User: The target is a DUF1971 domain-containing protein from Alphaproteobacteria. Its sequence: MSDPDIQVSRAQPYRSTPIFDENSLPVALRERHDTKPGVWGLIRVLEGRLKLTILDPLYEAILEPDRPGVVIPQQPHFVTPIGAMKMQVDFYKEPPSTEP
The starting binder is a nanobody, numbered sequentially along the chain: QVQLVESVGGLVQPGDSLRLSCAASGPGFEYYEMAWFRQVPGKEREFVSHISLRGRTSYADSVEGRFTISRDSAKRTVYLQMNTLAPEDTAAYYCAAVLPQLGVPPSERRPISWGQGTLVTVSS

Backbone model:
């Protein structure tokens, strides 16, 4: 017996940031930074829009509630609020699931 | 940054097969999903196929059953086996590196890095 939804376990984050808005988002996240070795980041937007800039290779994406961003281990990046927004970062020790 | 170089394409006849390869160099290859796109002159690049980090594949309807994507992590190489080629398959083919994206089908994910492209011509 197998149920695809039950059999395909999604990766689970081991840690998440607080929810930030455009005023509380720490400067460290607005400037070049990366994750620890082996650590993936999933940048979720709960409300509004957030720009993700990845620096190597250079890549920009607008993140929205239905379009989170993934950063690979040790990938230099930063985020920039586009107006009012709320966001949260989840950290994973394996690739985040591609399903909602 | 990751760099991608496609093999030389070619001129083939309808019904022929051709295998493209894409060699990856630079950091991060082991973390990217890989894809092939193609572009007919005057048209936008279109999705051809994708392979996830865990080896799951997907294909555009127009090539499913005829094309196969595969990946050899030890050789840092991605392949596209193209069988039963038709004139409609004539295009520049591009290897691409793609970040995993939640909630976005593979065909709609915008690559983070591209190869320079290689021309495949199927005679009419």
């Amino acid at each position: 017996m197998s149920d695809p939804d039950i059999q395909v376990s999604r990766a689970q984050p081991y840690r998440s940031t607080p929810i930030f808005d455009e005023n509380s988002l720490p400067v460290a996240l607005r400037e070049r930074h990366d994750t620890k070795p082996g650590v993936w980041g999933l940048i979720r937007v709960l409300e509004g829009r957030l720009k993700l800039t990845i620096l190597d290779p250079l890549y920009e994406a607008i993140l929205e509630p239905d379009r989170p961003g993934v950063v690979i281990p040790q990938q230099p990046h930063f985020v920039t609020p586009i107006g009012a927004m709320k966001m949260q970062v989840d950290f994973y020790k394996e690739p985040p699931s591609t399903e909602p | 940054q990751v760099q991608l170089v496609e093999s030389v394409g070619g001129l083939v006849q309808p019904g022929d097969s051709l295998r493209l390869s894409c060699a990856a160099s630079g950091p991060g290859f082991e973390y990217y999903e890989m894809a092939w796109f193609r572009q007919v002159p005057g048209k936008e690049r279109e999705f051809v196929s994708h392979i996830s980090l865990r080896g799951r594949t997907s294909y555009a309807d127009s090539v499913e059953g005829r094309f196969t994507i595969s990946r050899d992590s030890a050789k840092r190489t991605v392949y596209l086996q193209m069988n039963t080629l038709a004139p409609e398959d004539t295009a520049a083919y591009y290897c691409a590196a793609v970040l995993p994206q939640l909630g976005v089908p593979p065909s709609e994910r915008r690559p983070i890095s591209w190869g320079q492209g290689t021309l495949v011509t199927v005679s009419s």
Everything here, structures and effects alike, is a model's prediction; no experiment has tested any of it.
First replacement: G103V, in the binder's CDR3 loop. True or false: this variant is predicted to outperform the baseline in binding the target?

Expert: False; the two are predicted to tie. G103 has no steady contact with the target. V103 rests against the target's P68, while binder S52 gains a hydrogen bond to E99 and V104 reaches R67. The likely reason for so little effect is that valine adds only a small nonpolar surface. The baseline keeps G103.

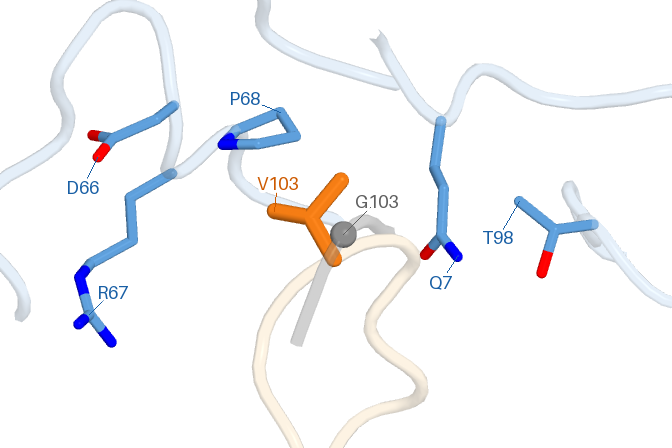
Close-up of G103V, with the old side chain in gray, the new one in orange and target residues Q7, D66, R67, P68 and T98 in blue. Here and below, any dashes link polar atoms that lie close in one sampled model; the text goes by what most predictions agree on, which may be fewer bonds.

User: Next is L102Y, also in CDR3. What change in predicted affinity results?

Expert: Predicted affinity falls. In the baseline, L102 sits against the target's L42, P68 and T98, a largely nonpolar patch. For Y102 the model gives no placement reliable enough to read contacts from. Tyrosine is bulkier and more polar than leucine, which may suit this patch poorly. L102 stays.

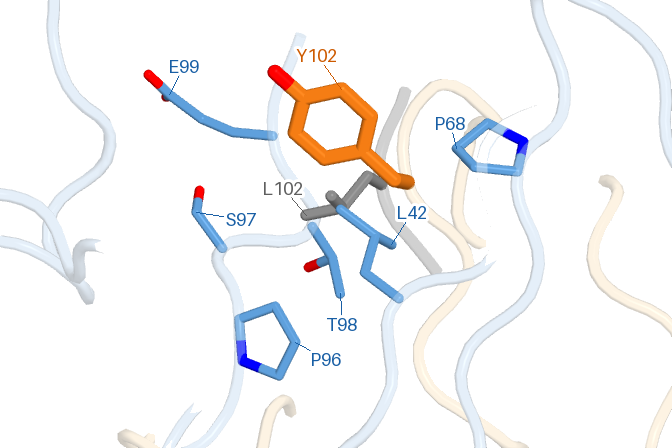
Close-up of L102Y, with target residues L42, P68, P96, S97, T98 and E99.

User: Now I112S, near the end of CDR3. True or false: this variant is predicted to bind the target less tightly than the baseline does?

Expert: False; predicted binding is roughly equal. I112 covers the target's P57 and Y59, and the smaller S112 keeps only P57. Binder Y32 also loses I72. Against that, S52 gains a hydrogen bond to E99, L99 reaches I72 and P100 reaches V70. These gains may offset the lost nonpolar contact. The baseline keeps I112.

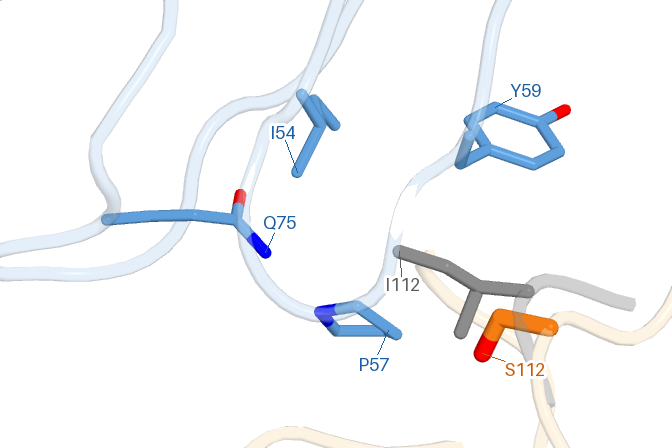
Close-up of I112S, with target residues I54, P57, Y59 and Q75.

User: P100L replaces a CDR3 proline. How does it rate as a modification to the binder's predicted binding?

Expert: Beneficial, most likely. P100 only grazes the target's W40 and V70, whereas L100 settles firmly against V70. The binder's modelled position shifts, and not all of it is gain: V104 reaches R67, but Q1 loses D56, Y32 loses I72 and I112 loses Y59. A plausible reason for the improvement is that leucine's larger nonpolar side chain suits V70. L100 is carried forward into the new baseline.

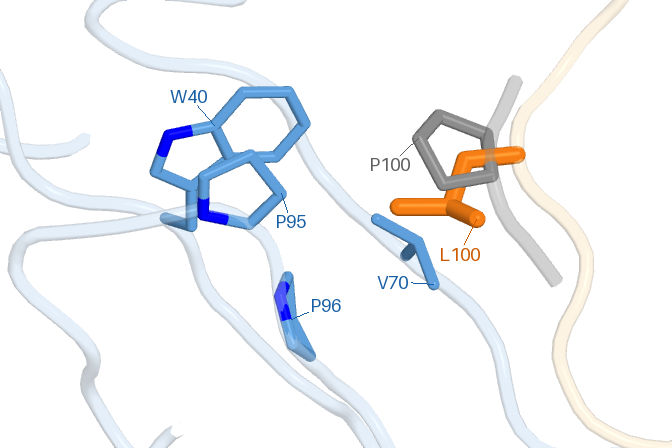
Close-up of P100L, with target residues W40, V70, P95 and P96.

User: On that new baseline, Y31F changes a CDR1 tyrosine. True or false: it is predicted to outperform the baseline?

Expert: False; a tie is predicted. Y31 lies against the target's W40, I72 and P73, and F31 touches the same three residues. Only the hydroxyl is gone, so the aromatic ring probably does most of the work here. Y31 stays.

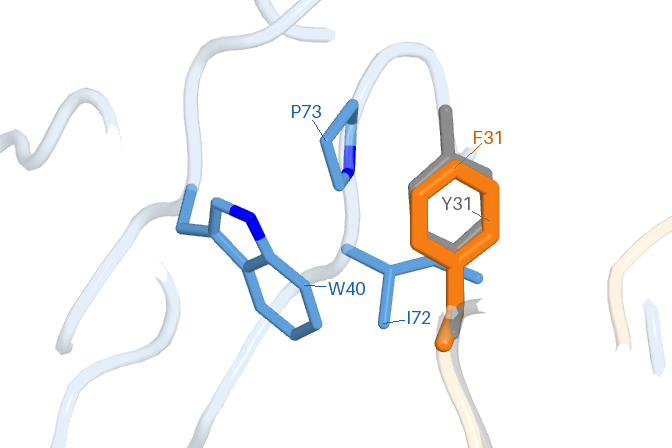
Close-up of Y31F, with target residues W40, I72 and P73.

User: Its neighbor gets the same treatment in Y32F. What happens to predicted affinity?

Expert: Predicted affinity falls. Y32 makes only light contact with the target's P57, I72 and Q75, while F32 presses more firmly on I72 alone. The ring is kept and the hydroxyl lost, so that polar group probably matters at this position, unlike at Y31. Y32 stays.

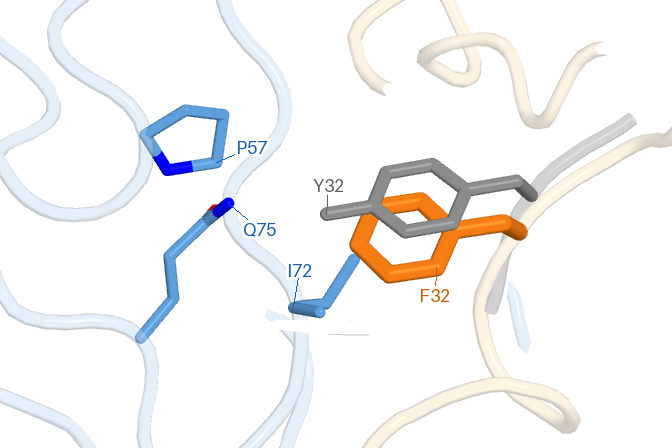
Close-up of Y32F, with target residues P57, I72 and Q75.

User: R56F is in CDR2. True or false: this variant is predicted to bind less tightly than the baseline?

Expert: False; the two are predicted to bind about equally. R56 has only a glancing contact with the target's D3, and F56 rests on P4 instead. The modelled position shifts: the backbone of binder Q1 hydrogen-bonds to D56 and Q1 packs against D56 and P57, while V104 loses R67. With so little contact at the start, there was probably little to lose. R56 stays.

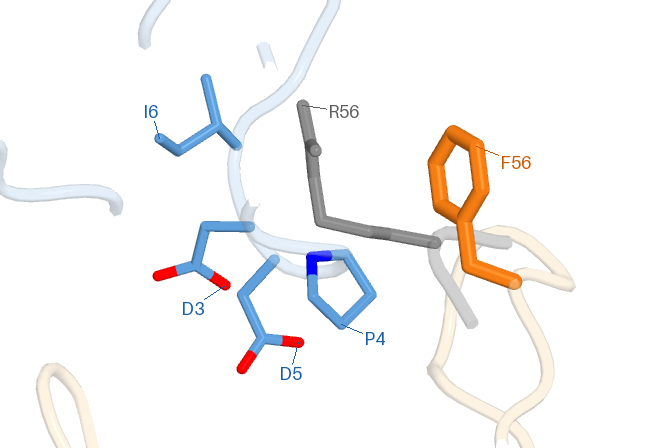
Close-up of R56F, with target residues D3, P4, D5 and I6.

User: Back to CDR1 for Y31L. How does it rate for predicted binding?

Expert: Harmful, most likely. L31 still covers the target's W40 and I72 but loses P73, which Y31 also touches. Y32 gains contact with I72, yet that does not rescue the variant. Since F31 ties and L31 does worse, a flat aromatic ring seems to suit this spot better than a branched nonpolar chain. Y31 stays.

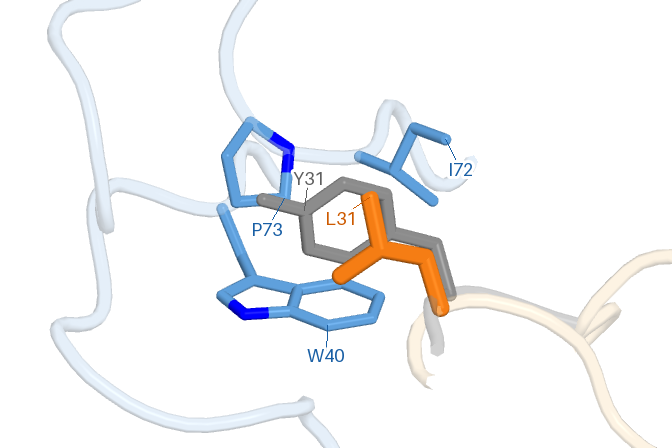
Close-up of Y31L, with target residues W40, I72 and P73.

User: L99Y puts an aromatic residue in CDR3. True or false: it is predicted to outperform the baseline?

Expert: False; it is predicted to underperform. L99 packs against the target's Y59. Y99 keeps that contact and adds I54 and Q75, including a hydrogen bond to Q75, but binder L102 loses L42. The larger side chain may disturb its neighbors, costing more than its own new contacts return. L99 stays.

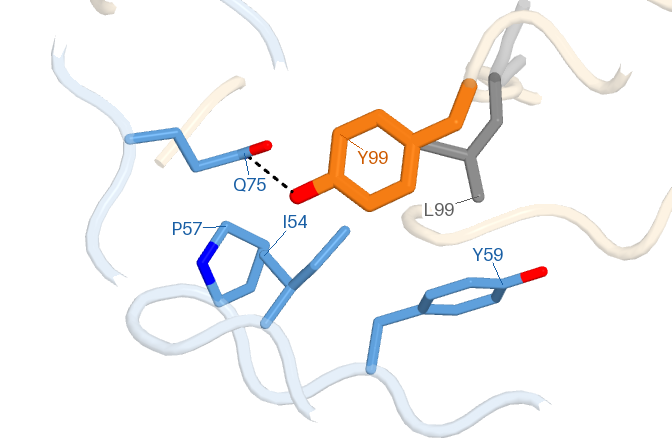
Close-up of L99Y, with target residues I54, P57, Y59 and Q75.

User: L102W tries another large ring at position 102. What change in predicted affinity follows?

Expert: Predicted affinity falls. In this baseline L102 touches the target's L42, P96 and S97. W102 moves to P68, T98, E99 and P100, and its side chain hydrogen-bonds to the backbone of S97. The binder shifts as well: Y32 gains I72, L100 gains T98 and Q101 hydrogen-bonds to Y59, while V104 loses R67. Despite that longer list, L42 is given up, perhaps because tryptophan is too large for leucine's place. L102 stays.

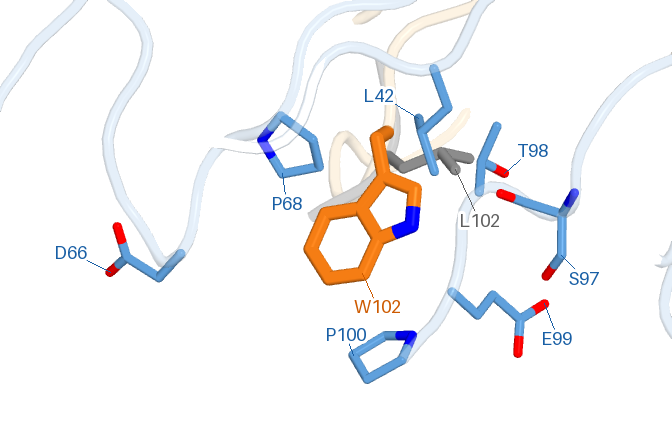
Close-up of L102W, with target residues L42, D66, P68, S97, T98, E99 and P100.

User: Y31K places a positive charge in CDR1. True or false: it is predicted to bind less tightly than the baseline?

Expert: True; it is predicted to bind far less tightly. Y31 packs on the target's W40, I72 and P73, but the model finds no dependable placement for K31. Lysine has no ring, and its charge is probably poorly matched to this mostly nonpolar surface. Y31 stays.

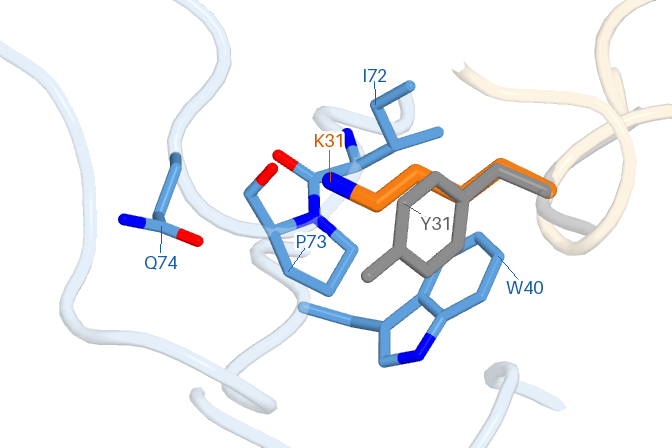
Close-up of Y31K, with the variant laid onto the earlier design's pose and target residues W40, I72, P73 and Q74.

User: L100F revisits the leucine carried forward earlier. How does it rate for predicted binding?

Expert: Harmful, most likely, and by a large margin. L100 packs on the target's V70, and with F100 the model no longer offers a pose that can be trusted. Phenylalanine is nonpolar too, so its bulk and rigid ring are the likelier problem. L100 stays.

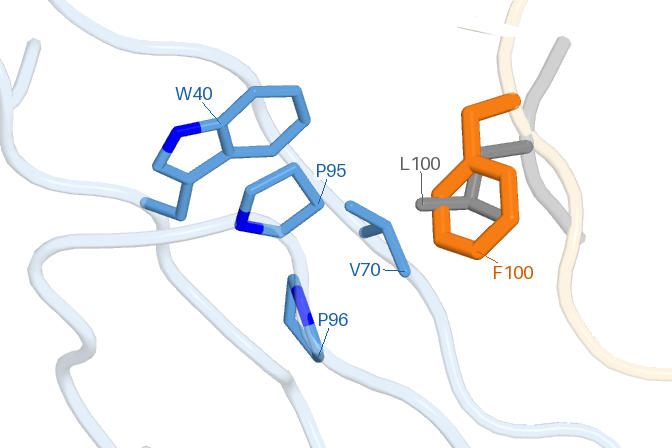
Close-up of L100F, with target residues W40, V70, P95 and P96.

User: R54V removes a charge from CDR2. True or false: it is predicted to outperform the baseline?

Expert: False; the two are predicted to tie. R54 only skims the target's V8, S9, A11 and E94, and V54 has no steady contact at all. In the shifted pose, Q1 packs on D56 and hydrogen-bonds to it through its own backbone, and Y32 packs on I72. R54 probably contributes little in this baseline, where it stays.

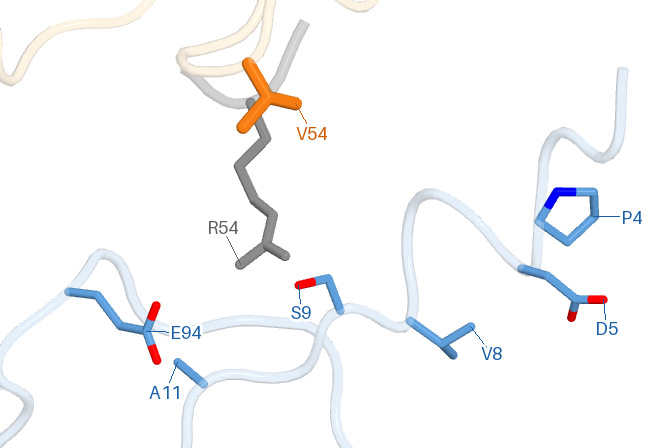
Close-up of R54V, with target residues P4, D5, V8, S9, A11 and E94.

User: I112Y enlarges a CDR3 side chain. What does it do to predicted affinity?

Expert: Predicted affinity falls. I112 packs on the target's P57 here. Y112 touches I54, P57 and Y59, and its side chain hydrogen-bonds to the backbone of D56. Y32 also gains I72, and only V104's contact with R67 is lost. The contacts alone would suggest a gain, so they don't explain this result. I112 stays.

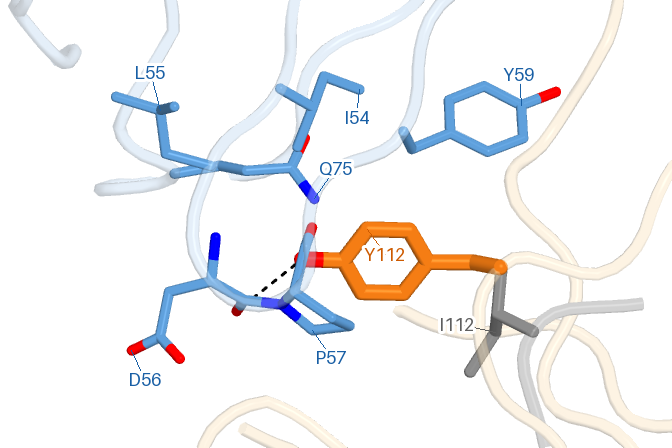
Close-up of I112Y, with target residues I54, L55, D56, P57, Y59 and Q75.

User: Y32Q swaps a CDR1 ring for a polar chain. True or false: it is predicted to bind less tightly than the baseline?

Expert: True; weaker binding is predicted. Y32 lightly touches the target's P57, I72 and Q75, whereas Q32 only brushes I72. Q1 gains contact with P57, which doesn't make up the difference. F32 keeps the ring without the hydroxyl, and Q32 is polar without the ring; both do worse, so tyrosine's combination of the two probably matters. Y32 stays.

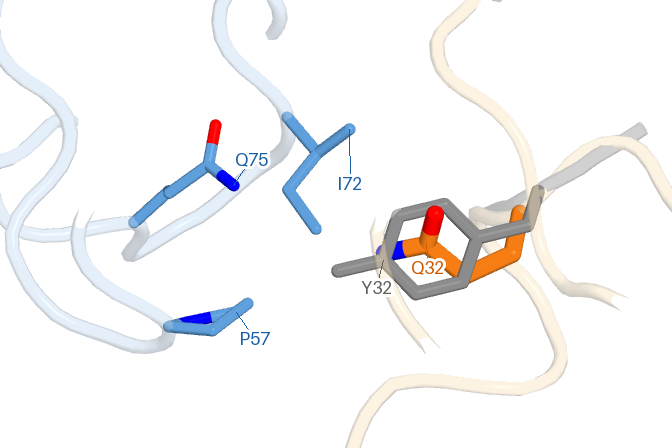
Close-up of Y32Q, with target residues P57, I72 and Q75.

User: G28R adds a long, charged side chain in CDR1. How does it rate for predicted binding?

Expert: Beneficial, most likely, and by a large margin. G28 has no steady contact with the target. R28 forms a salt bridge with D56, its side chain hydrogen-bonds to that residue's backbone, and it packs on I72 and Q75. In the shifted pose, Q1's backbone also hydrogen-bonds to D56, Q1 packs on P57 and Y32 on I72, while V104 loses R67. The opposite charges of arginine and aspartate are the likeliest reason. R28 is carried forward, alongside L100.

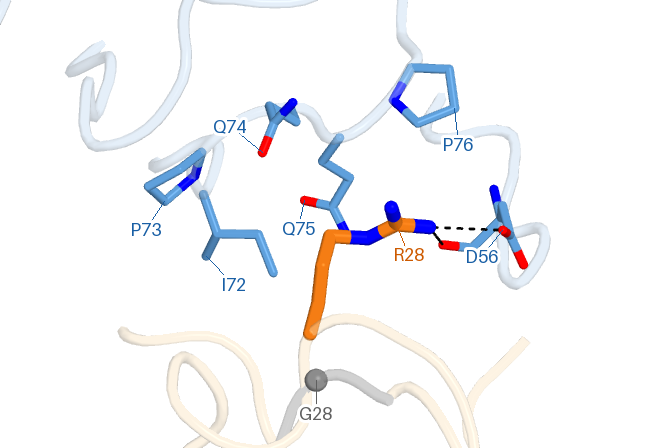
Close-up of G28R, with target residues D56, I72, P73, Q74, Q75 and P76.

User: With R28 in place, consider I112T. True or false: it is predicted to outperform the baseline?

Expert: False; it is predicted to underperform. I112 now packs on the target's I54, P57 and Y59, and T112 keeps only Y59. R28 loses its hydrogen bond to the backbone of D56 and R56 loses a salt bridge with E99, though L99 gains I72. Threonine is smaller and more polar, so it probably covers this patch less well. Serine tied in the starting design, where I112 had fewer contacts to lose. I112 stays.

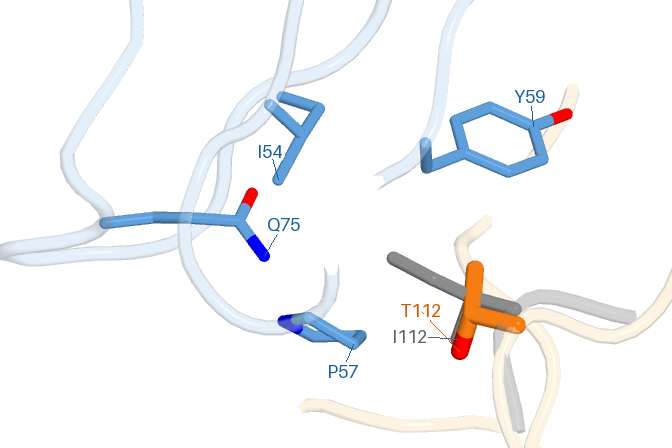
Close-up of I112T, with target residues I54, P57, Y59 and Q75.

User: L99R brings a charge to CDR3. What change in predicted affinity results?

Expert: Predicted affinity falls sharply. R99 still packs on the target's Y59, as L99 does. Elsewhere R54 gains a salt bridge with E94, a hydrogen bond to the backbone of P95 and contact with S97, but Q1 loses both D56 and P57, and R28 loses Q75. A charged side chain is probably costly where leucine sits against an aromatic ring. L99 stays.

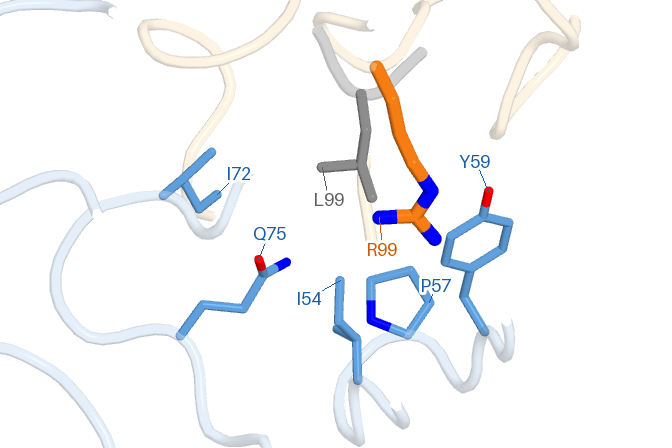
Close-up of L99R, with target residues I54, P57, Y59, I72 and Q75.

User: L99K tests the other long, positively charged residue there. True or false: it is predicted to bind less tightly than the baseline?

Expert: True; far weaker binding is predicted. K99 also keeps contact with the target's Y59, and R54 again gains a salt bridge with E94. The losses lie elsewhere: Q1's backbone hydrogen bond to D56, R28's hydrogen bond to the backbone of D56, and R56's salt bridge with E99. As with arginine, the positive charge is the probable culprit. L99 stays.

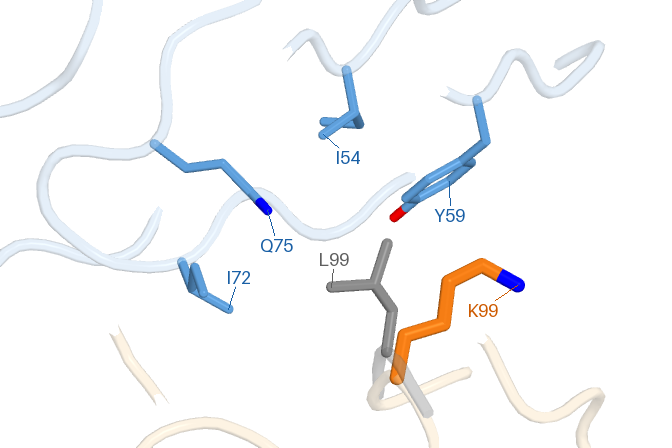
Close-up of L99K, with target residues I54, Y59, I72 and Q75.

User: Which design is predicted to be best overall?

Expert: The starting nanobody with two replacements, P100L and G28R. It is predicted to bind far better than the start, and G28R accounts for the larger step.
Its sequence: QVQLVESVGGLVQPGDSLRLSCAASGPRFEYYEMAWFRQVPGKEREFVSHISLRGRTSYADSVEGRFTISRDSAKRTVYLQMNTLAPEDTAAYYCAAVLLQLGVPPSERRPISWGQGTLVTVSS

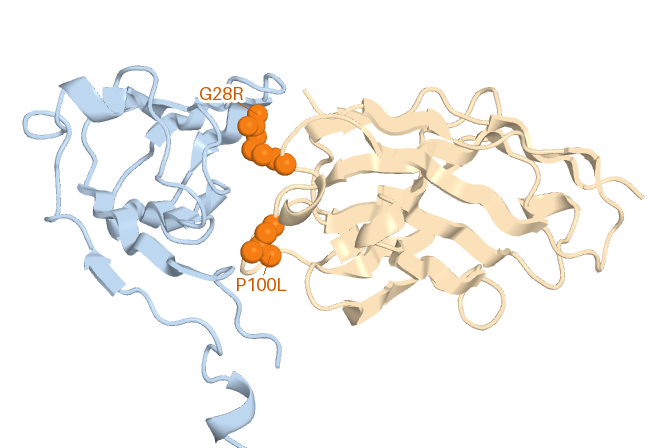
The whole final complex, with the target in pale blue, the binder in pale orange and the side chains that differ from the start, L100 and R28, as orange spheres.

User: So what does this target want from a binder?

Expert: The predictions favor a mostly nonpolar CDR3 surface, an aromatic pair in CDR1 and one well-placed positive charge.

In CDR1, position 28 favors arginine, which pairs with the target's D56. Position 31 wants an aromatic ring against W40, I72 and P73: phenylalanine matches tyrosine, leucine is worse and lysine far worse. Position 32 favors tyrosine itself, near I72 and Q75, since neither phenylalanine nor glutamine replaces it.

In CDR3, leucine is the best choice tried at three positions: 99 against Y59, 100 against V70 and P96, and 102 against L42 and P96. Avoid positive charge at 99, and large aromatic rings at all three. Position 112 favors isoleucine over I54, P57 and Y59. Threonine and tyrosine are worse there; serine tied, but only before L100 and R28 were present, so its tolerance may not carry over.

Some contacts were never tested by replacement: L53 on W40 and P95, R110 with Y59 and the backbone of E60, and Q1 with D56 and P57. They are sensible to keep, but their importance is unproven even in the model. Positions 54, 56 and 103 tolerated the single changes tried, all before R28 arrived. R56 now forms a salt bridge with E99, so its earlier tolerance deserves caution.

The broader lesson is that more contacts do not guarantee better predicted binding. Y99, W102 and Y112 all gained some and still did worse. Match the character and size of the side chain to its patch first, then look for an unpaired charge, such as D56, within reach.